The target is an archaeal nucleotidyltransferase domain-containing protein.

Target sequence: MKEQDINGLAEFFQQQKDIKVAYVFGSEAKGSAGKLSDVDIAVYVDGSVSRKNYLGLKLSILGEISSILKTDRIDLVVMNNAPLLLNYNIIKFGKPLTSNEAERARLETKILSAYLDKKPMFEARTNAYLKKVAKAGLE

Starting minibinder: MSKSEIERALKESYREIVKRLKEAEDSGEGVDEAKREAVSGLRDLRKIALKSGLDELARLFLKAIREIQQ

The two are predicted to dock like this:
Amino acid sequence: MKEQDINGLAEFFQQQKDIKVAYVFGSEAKGSAGKLSDVDIAVYVDGSVSRKNYLGLKLSILGEISSILKTDRIDLVVMNNAPLLLNYNIIKFGKPLTSNEAERARLETKILSAYLDKKPMFEARTNAYLKKVAKAGLE
Amino acid sequence: MSKSEIERALKESYREIVKRLKEAEDSGEGVDEAKREAVSGLRDLRKIALKSGLDELARLFLKAIREIQQ
Repeated sequence: MKEQDINGLAEFFQQQKDIKVAYVFGSEAKGSAGKLSDVDIAVYVDGSVSRKNYLGLKLSILGEISSILKTDRIDLVVMNNAPLLLNYNIIKFGKPLTSNEAERARLETKILSAYLDKKPMFEARTNAYLKKVAKAGLE
Repeated sequence: MSKSEIERALKESYREIVKRLKEAEDSGEGVDEAKREAVSGLRDLRKIALKSGLDELARLFLKAIREIQQ
């Protein structure tokens, strides 16, 4: 995704009072021929927005982002109700589109803290994998 | 109509569909009916997009339908 497109998204999200934090994430580093990969956007919505209104908000953002990026290949995630591992990957590998550092730090601390509570499970998976590799050789 | 004129008209129609759904959400009145009307309208827009070779826009409309039916 071009820097000009990132700037356009940043300007758009800066104007949205209901959106506290936004990221671009996913496979933009792929450089796939034909540009068949979706642009993955994540938003963290203000707590004052009722869950009943998430659908209309999401559809509105999709339409506006499509106009800004001049593509209709867009995936939009509302982080407020997304799985923890997805949210962790978004904050770790994503690029922030919003400039409110205090809101972003608060969100990322919450997600990182929740992720660290689950970290022993990932260590168990790694140990099991290493045990399989040692037993089977490099199959 | 040219392909670009059709695309512009479809995007305007999309915005109107979303506006009506948001109005129902805000009021809390007739939300289920508004969702059904939105899906019906989006299906019509998708048919036009496909016939016009606007495949990415057709995909956006399909995505919107799926979001509403979740």

All structures and changes in binding described here are computed, not measured.

Round 1 makes Asp26Thr/Glu56Asp/Glu67Arg in the starting binder, which is the first template. Asp26 grazes the target's Lys52 and Asn53, Glu56 hydrogen-bonds to its Thr71, and Glu67 forms a salt bridge with its Lys58. The predicted binding call is a large loss, so the template stays. No reliable pose emerges. Arginine facing the target's Lys58 may turn attraction into repulsion, but the changes cannot be separated.

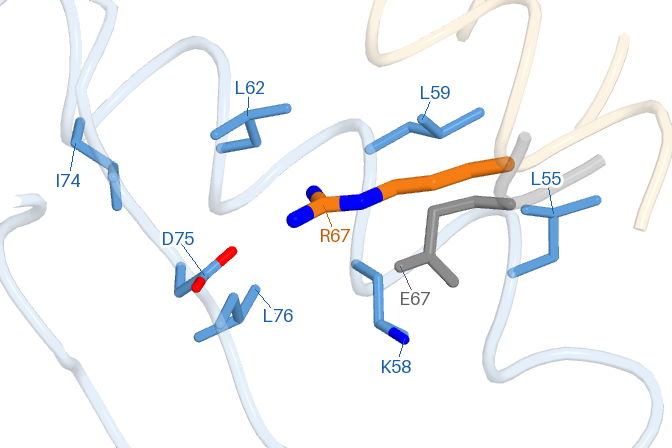
Glu67Arg near the target's Lys58, Leu59 and Leu62, with the old side chain gray, the new one orange and target residues blue. These views use one predicted model apiece and draw its polar contacts as dashes; the text counts only contacts that most of the models share.

Round 2 tries Glu25Asp. Glu25 lies against the target's Asn53 and hydrogen-bonds to Lys52 and the Gly56 backbone. With this change, the binder's modelled hold loosens sharply. Only the bond from the binder's backbone to the target's Lys52 survives. Aspartate has the same charge but is a methylene shorter, so reach is probably what matters.

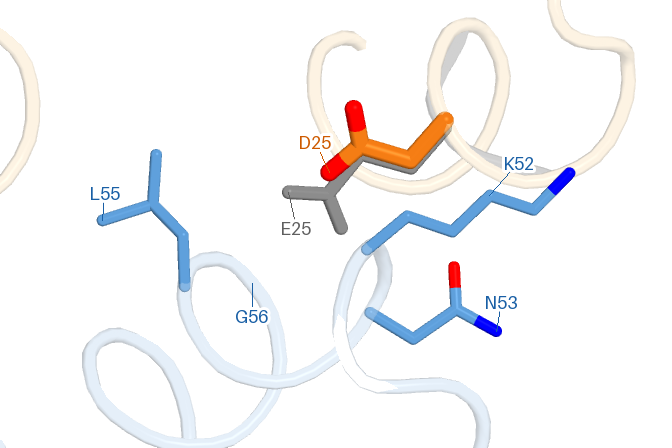
Glu25Asp beside the target's Lys52, Asn53 and Gly56.

Round 3 combines Val18Ile/Glu56Pro/Leu60Asn. Val18 rests on the target's Leu59 and Ser60, Glu56 bonds to its Thr71, and Leu60 meets its Asp72. The set is predicted to be highly detrimental to binding. Ile18 keeps the same partners and Asn60 adds hydrogen bonds to the target's Asp72, but Pro56 loses Thr71. Proline may disturb the binder's third helix, and asparagine gives up nonpolar surface.

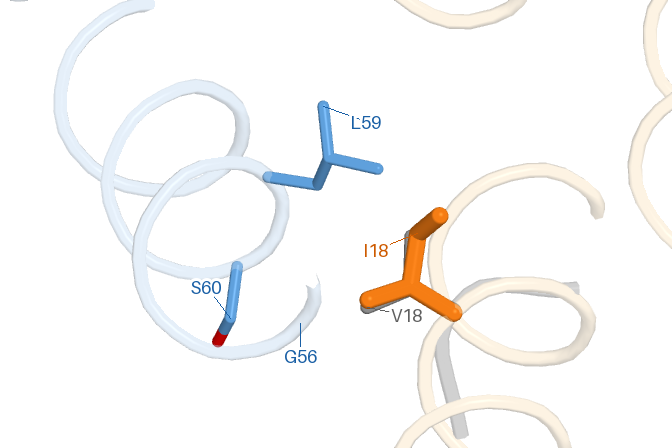
Val18Ile beside the target's Gly56, Leu59 and Ser60.

Round 4 tests Glu25Gly/Glu56Asp/Leu57Phe. The glutamates reach the target's Asn53, Gly56 and Thr71, while the Leu57 backbone bonds to its Asp72. In the model, this variant engages the target much less strongly than the template does. Gly25 keeps only its backbone bond, Asp56 is left near the like-charged target Asp72, and Phe57 finds no lasting partner. New polar contacts elsewhere apparently cannot compensate.

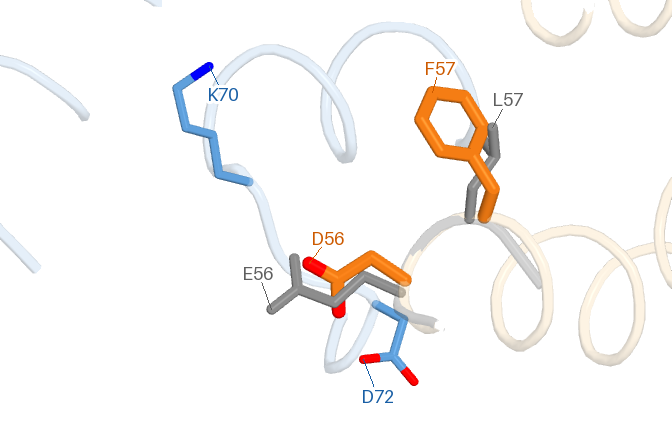
Glu56Asp/Leu57Phe near the target's Lys70 and Asp72, with the old binder laid onto the new pose.

Round 5 makes Leu60Phe, at a position that touches only the target's Asp72. The computed binding call is a gain, and this becomes the template. Phe60 also reaches the target's Leu62, and the binder's Lys11 gains a salt bridge to Asp72, though a few other contacts lapse. The larger ring probably covers a hydrophobic surface that leucine was missing.

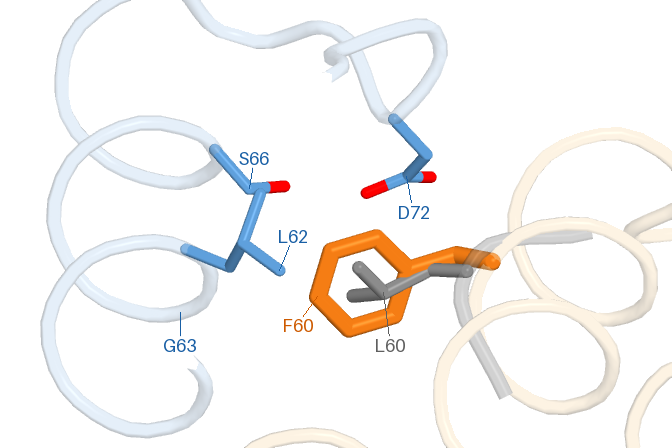
Leu60Phe among the target's Leu62, Gly63, Ser66 and Asp72.

Round 6 tries Lys11Gln/Glu25Ile/Leu57Phe. Lys11 and Leu57 both contact the target's Asp72, and Glu25 spans its Asn53 and Gly56. The predicted hold on the target loosens, and the template stays. Gln11 bonds to the target's Ser67, Ile25 leans on its Lys52, and Phe57 makes no steady contact. Isoleucine cannot supply glutamate's side-chain hydrogen bond, which is one plausible cost.

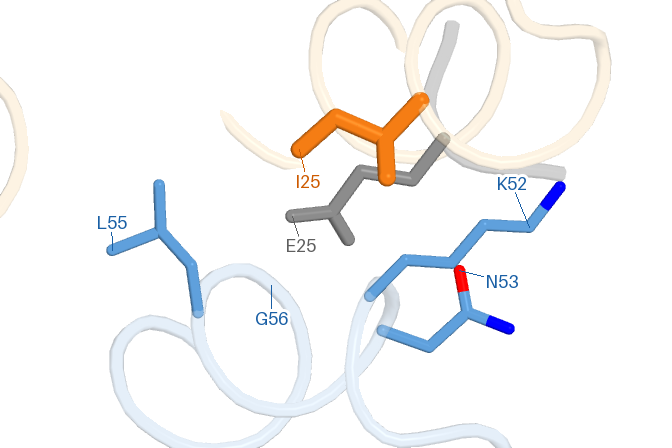
Glu25Ile beside the target's Lys52, Asn53 and Gly56.

Round 7 combines Glu56Ala/Phe60Gln/Glu67Gln. The glutamates now pair with the target's Arg73 and Lys58, and Phe60 covers its Leu62. Together the changes are predicted to be severely detrimental. Ala56 touches the target's Asp72 and Gln67 its Leu59, without those salt bridges, while Gln60 only skims the surface. Losing the ring and the charge pairs together is the likely cause.

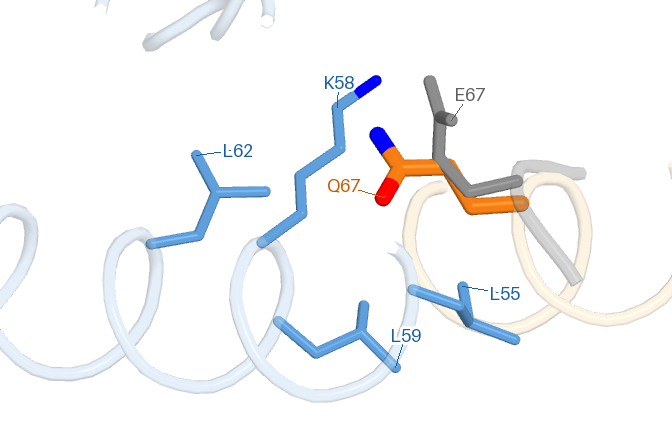
Glu67Gln beside the target's Lys58, Leu59 and Leu62.

Round 8 tests Val18Ala, where valine sits against the target's Leu59 and Ser60. The variant is expected to engage the target far less strongly than the template. Alanine still meets Leu59 but no longer Ser60. Removing valine's branches probably leaves a gap between the binder and target helices.

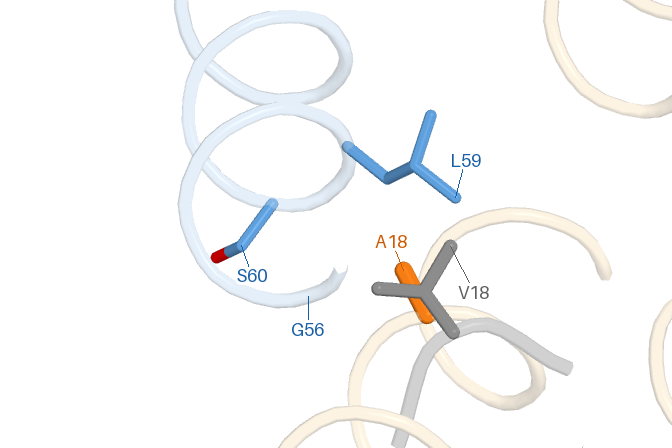
Val18Ala facing the target's Gly56, Leu59 and Ser60.

Round 9 makes Lys11Thr/Lys22Phe/Asp26Gln. Lys11 pairs with the target's Asp72, Lys22 lies over its Gly56, and Asp26 brushes its Asn53. The predicted call is a loss. Phe22 adds contact with the target's Asn53, but Thr11 and Gln26 contribute little, and the binder's Glu56 loses the target's Arg73. The broken charge pairs may outweigh the added packing.

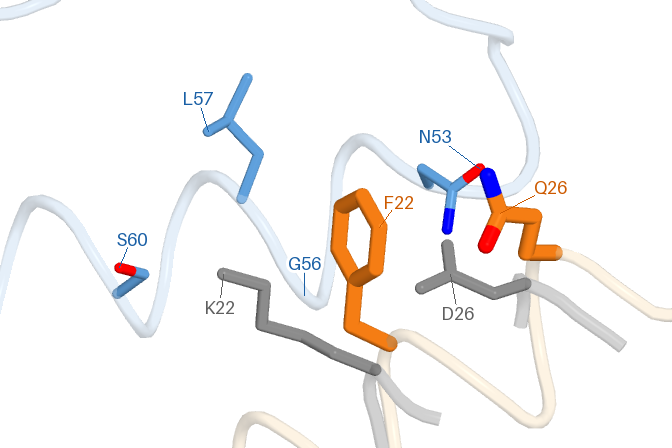
Lys22Phe/Asp26Gln near the target's Asn53, Gly56 and Ser60.

Round 10 tries Leu21Ala/Glu25Arg/Lys35Asp. Leu21 contacts the target's Leu55, which Lys35 only grazes, and Glu25 meets its Asn53 and Gly56. The computed hold loosens greatly. The model cannot place the binder with confidence, so contacts offer no explanation. Reversing the charge at binder position 25, near the target's Lys52, is one suspect.

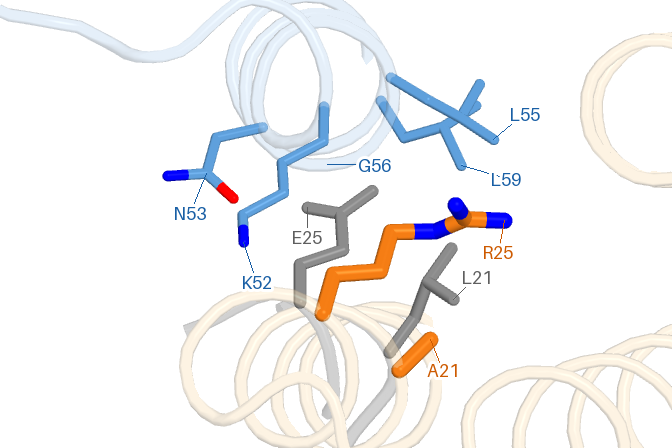
Leu21Ala/Glu25Arg near the target's Lys52, Asn53, Leu55 and Gly56.

Round 11 combines Tyr14His/Arg59Tyr/Phe60Tyr. Tyr14 lies against the target's Leu59 and bonds to its backbone, Arg59 pairs with the target's Asp38, and Phe60 meets its Leu62 and Asp72. This is predicted to be very harmful to binding. Again the pose is uncertain. Histidine may fall short of tyrosine's hydrogen bond, and a hydroxyl at binder position 60 may be hard to bury.

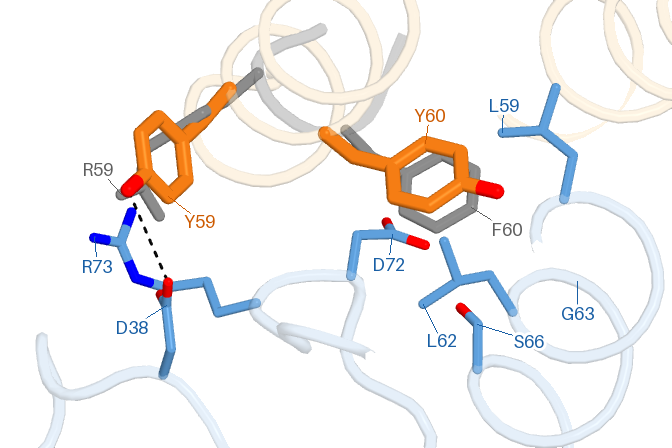
Arg59Tyr/Phe60Tyr near the target's Asp38, Leu62 and Asp72.

Round 12 tests Ala64Val, where alanine scarcely reaches the target's Leu59. The modelled variant engages the target about as strongly as the template, which is kept. Valine does settle against Leu59, but the binder's Glu67 and Ile68 lose packing with the target's Lys58 and Leu55, respectively. These effects may cancel.

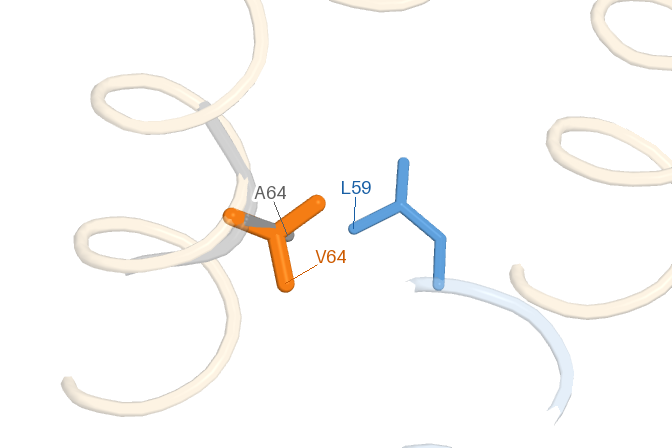
Ala64Val facing the target's Leu59.

Round 13 makes Lys22Ile/Glu56Trp/Ala64Val. Lys22 covers the target's Gly56, Glu56 pairs with its Arg73 but sits near the like-charged Asp72, and Ala64 just reaches its Leu59. The predicted call is a gain, and all three changes enter the template. Ile22 stays on the target's Gly56, Trp56 rests on its Thr71, and Val64 meets its Leu59. The binder's Arg59 replaces Lys11 as the partner of the target's Asp72, and Arg15 pairs with the target's Glu64. Added nonpolar surface and relief of repulsion could both help. Ala64Val alone was neutral, which points to the other changes or the combination.

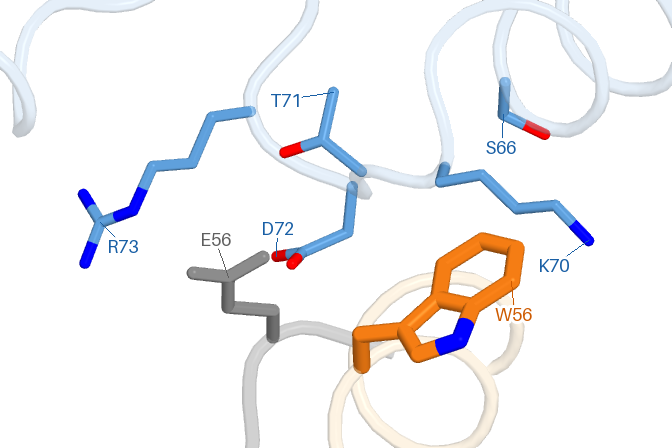
Glu56Trp near the target's Lys70, Thr71, Asp72 and Arg73.

Round 14 tries Leu21Val/Lys35Val/Arg59Asp. Leu21 touches the target's Leu55, Lys35 brushes it, and Arg59 forms a salt bridge with the target's Asp72. The expected hold loosens, and the template stays. Val21 loses Leu55, Val35 remains marginal, and Asp59 puts a negative charge beside Asp72. That repulsion is a likely contributor.

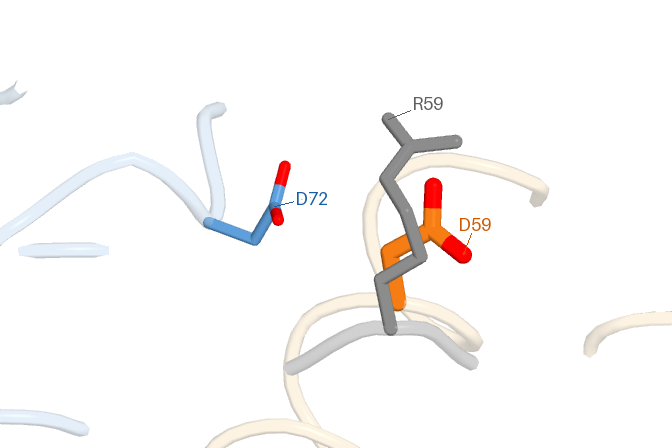
Arg59Asp facing the target's Asp72.

Round 15 combines Val18Ala/Phe60Tyr/Ile68Val. Val18 and Ile68 both contact the target's Leu59, while Phe60 now spans its Leu62, Gly63 and Ser66. The changes are predicted to be strongly detrimental. No dependable pose results. Val18Ala was already very costly alone, so this says little about the other two.

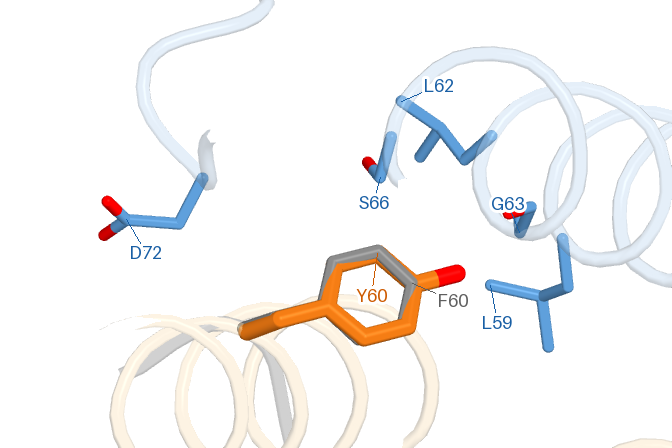
Phe60Tyr among the target's Leu62, Gly63 and Ser66.

Round 16 tests Glu25Asp/Val64Ser/Glu67Gln. Glu25 reaches the target's Asn53 and Gly56, Val64 its Leu59, and Glu67 its Lys58 and Leu59. In the prediction, the variant engages the target much more weakly than the template. Asp25 again keeps only its backbone bond, Ser64 hardly meets the target's Leu59, and Gln67 lacks the salt bridge. Judging by round 2, Glu25Asp could be enough to explain this.

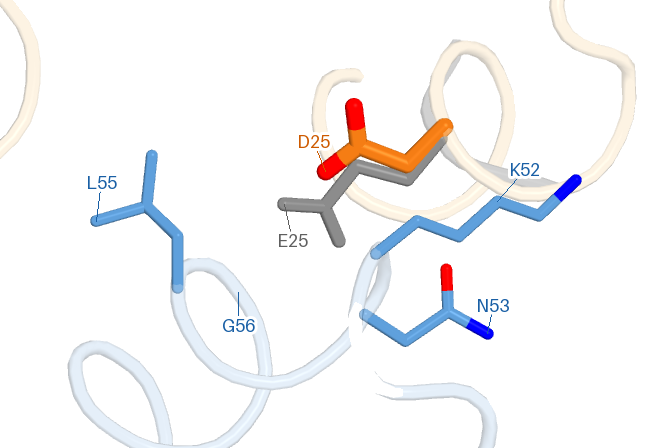
Glu25Asp near the target's Asn53, Leu55 and Gly56.

Round 17 makes Asp26Thr, where aspartate now hydrogen-bonds to the target's Asn53. The computed call is essentially no change, and the template stays. Threonine keeps the bond, though the binder's Leu21 slips off the target's Leu55. Position 26 apparently does not need a charge.

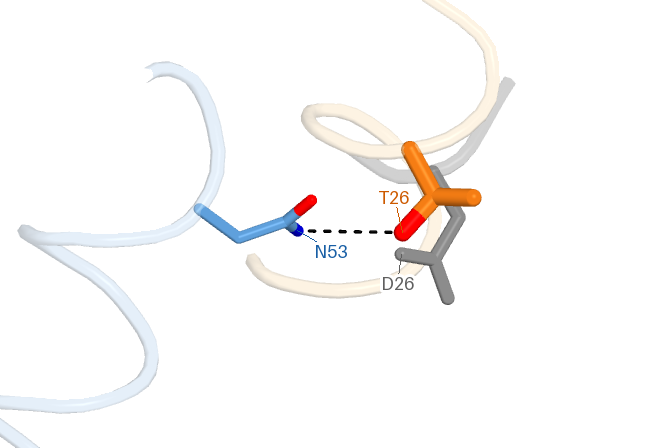
Asp26Thr beside the target's Asn53.

Round 18 tries Asp26Ala/Trp56Arg/Phe60Leu. Asp26 bonds to the target's Asn53, Trp56 rests on its Thr71, and Phe60 covers its Leu62, Gly63 and Ser66. The modelled hold loosens drastically. Ala26 loses the Asn53 bond and Leu60 loses Gly63, although Arg56 reaches the target's Ser66, Lys70 and Thr71. Undoing the favorable change of round 5 probably accounts for part of the loss.

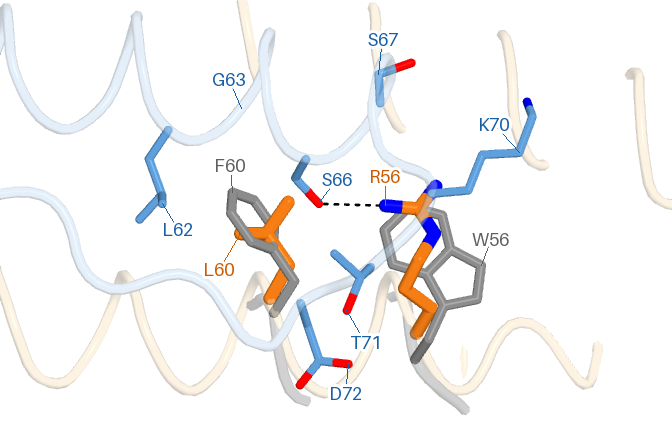
Trp56Arg/Phe60Leu near the target's Leu62, Ser66, Lys70 and Thr71.

Round 19 combines Lys11Met/Asp26Thr/Glu67Met. Lys11 now bonds to the target's Ser67, Asp26 bonds to its Asn53, and Glu67 pairs with its Lys58 while touching Leu59. The set is predicted to be beneficial and becomes the template. Met11 lies over the target's Gly63, Thr26 bonds to its Lys52 and Asn53, and Met67 spreads across its Lys58, Leu59 and Leu62. Since Asp26Thr alone was neutral, the methionines probably contribute, trading polar contacts for flexible hydrophobic packing, though neither is tested singly.

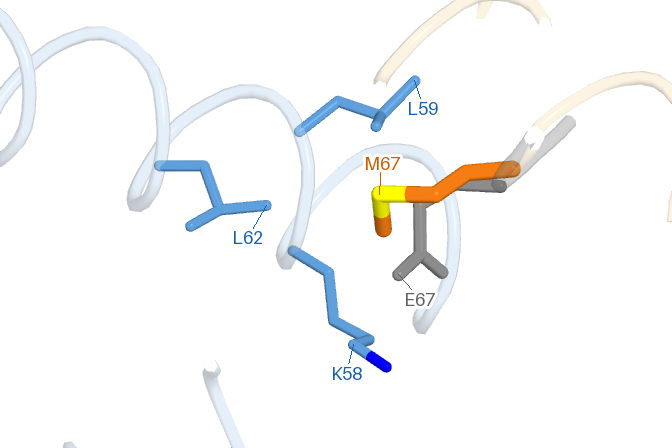
Glu67Met against the target's Lys58, Leu59 and Leu62.

The best design carries Lys11Met/Lys22Ile/Asp26Thr/Glu56Trp/Leu60Phe/Ala64Val/Glu67Met. It is predicted to bind far better than the start, with a confidently modelled interface.

Final sequence: MSKSEIERALMESYREIVKRLIEAETSGEGVDEAKREAVSGLRDLRKIALKSGLDWLARFFLKVIRMIQQ

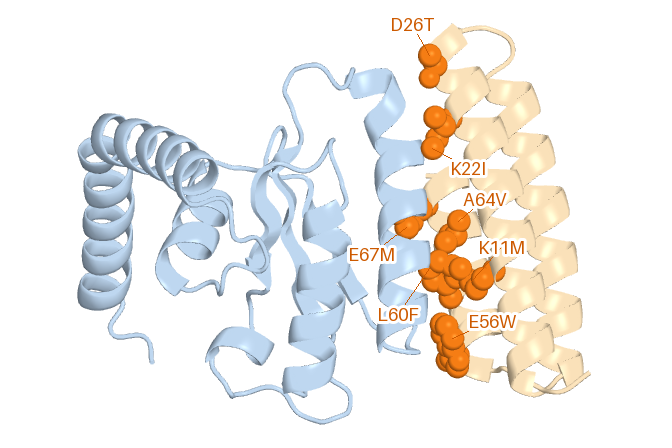
The whole final complex, with the target pale blue, the binder pale orange and side chains that differ from the start as orange spheres.

The predictions favor a binder whose first and third helices cover the target's Gly56, Leu59, Leu62 and Gly63 with nonpolar side chains. The binder's Tyr14, Val18, Val64, Met67 and Ile68 surround the target's Leu59, while Met11 and Ile22 lie over the glycines and Trp56 covers the target's Ser66, Lys70 and Thr71. The firmest evidence, from single changes, favors phenylalanine over leucine at binder position 60, valine over alanine at 18, and glutamate over aspartate at 25.

Around this core, the models favor polar partners: the binder's Glu25 and a hydrogen-bonding residue at 26 for the target's Asn53, and Arg59 for the target's Asp72. The binder's Glu7 and Arg15 also pair with the target's Lys70 and Glu64, while Lys63 bonds to its backbone at Asp72 and Ile74. The predictions argue against shortening binder positions 18 and 25. Less certainly, because the evidence comes from combined changes, they disfavor polar residues at 60, proline at 56, and like charges facing the target's Lys58 or Asp72.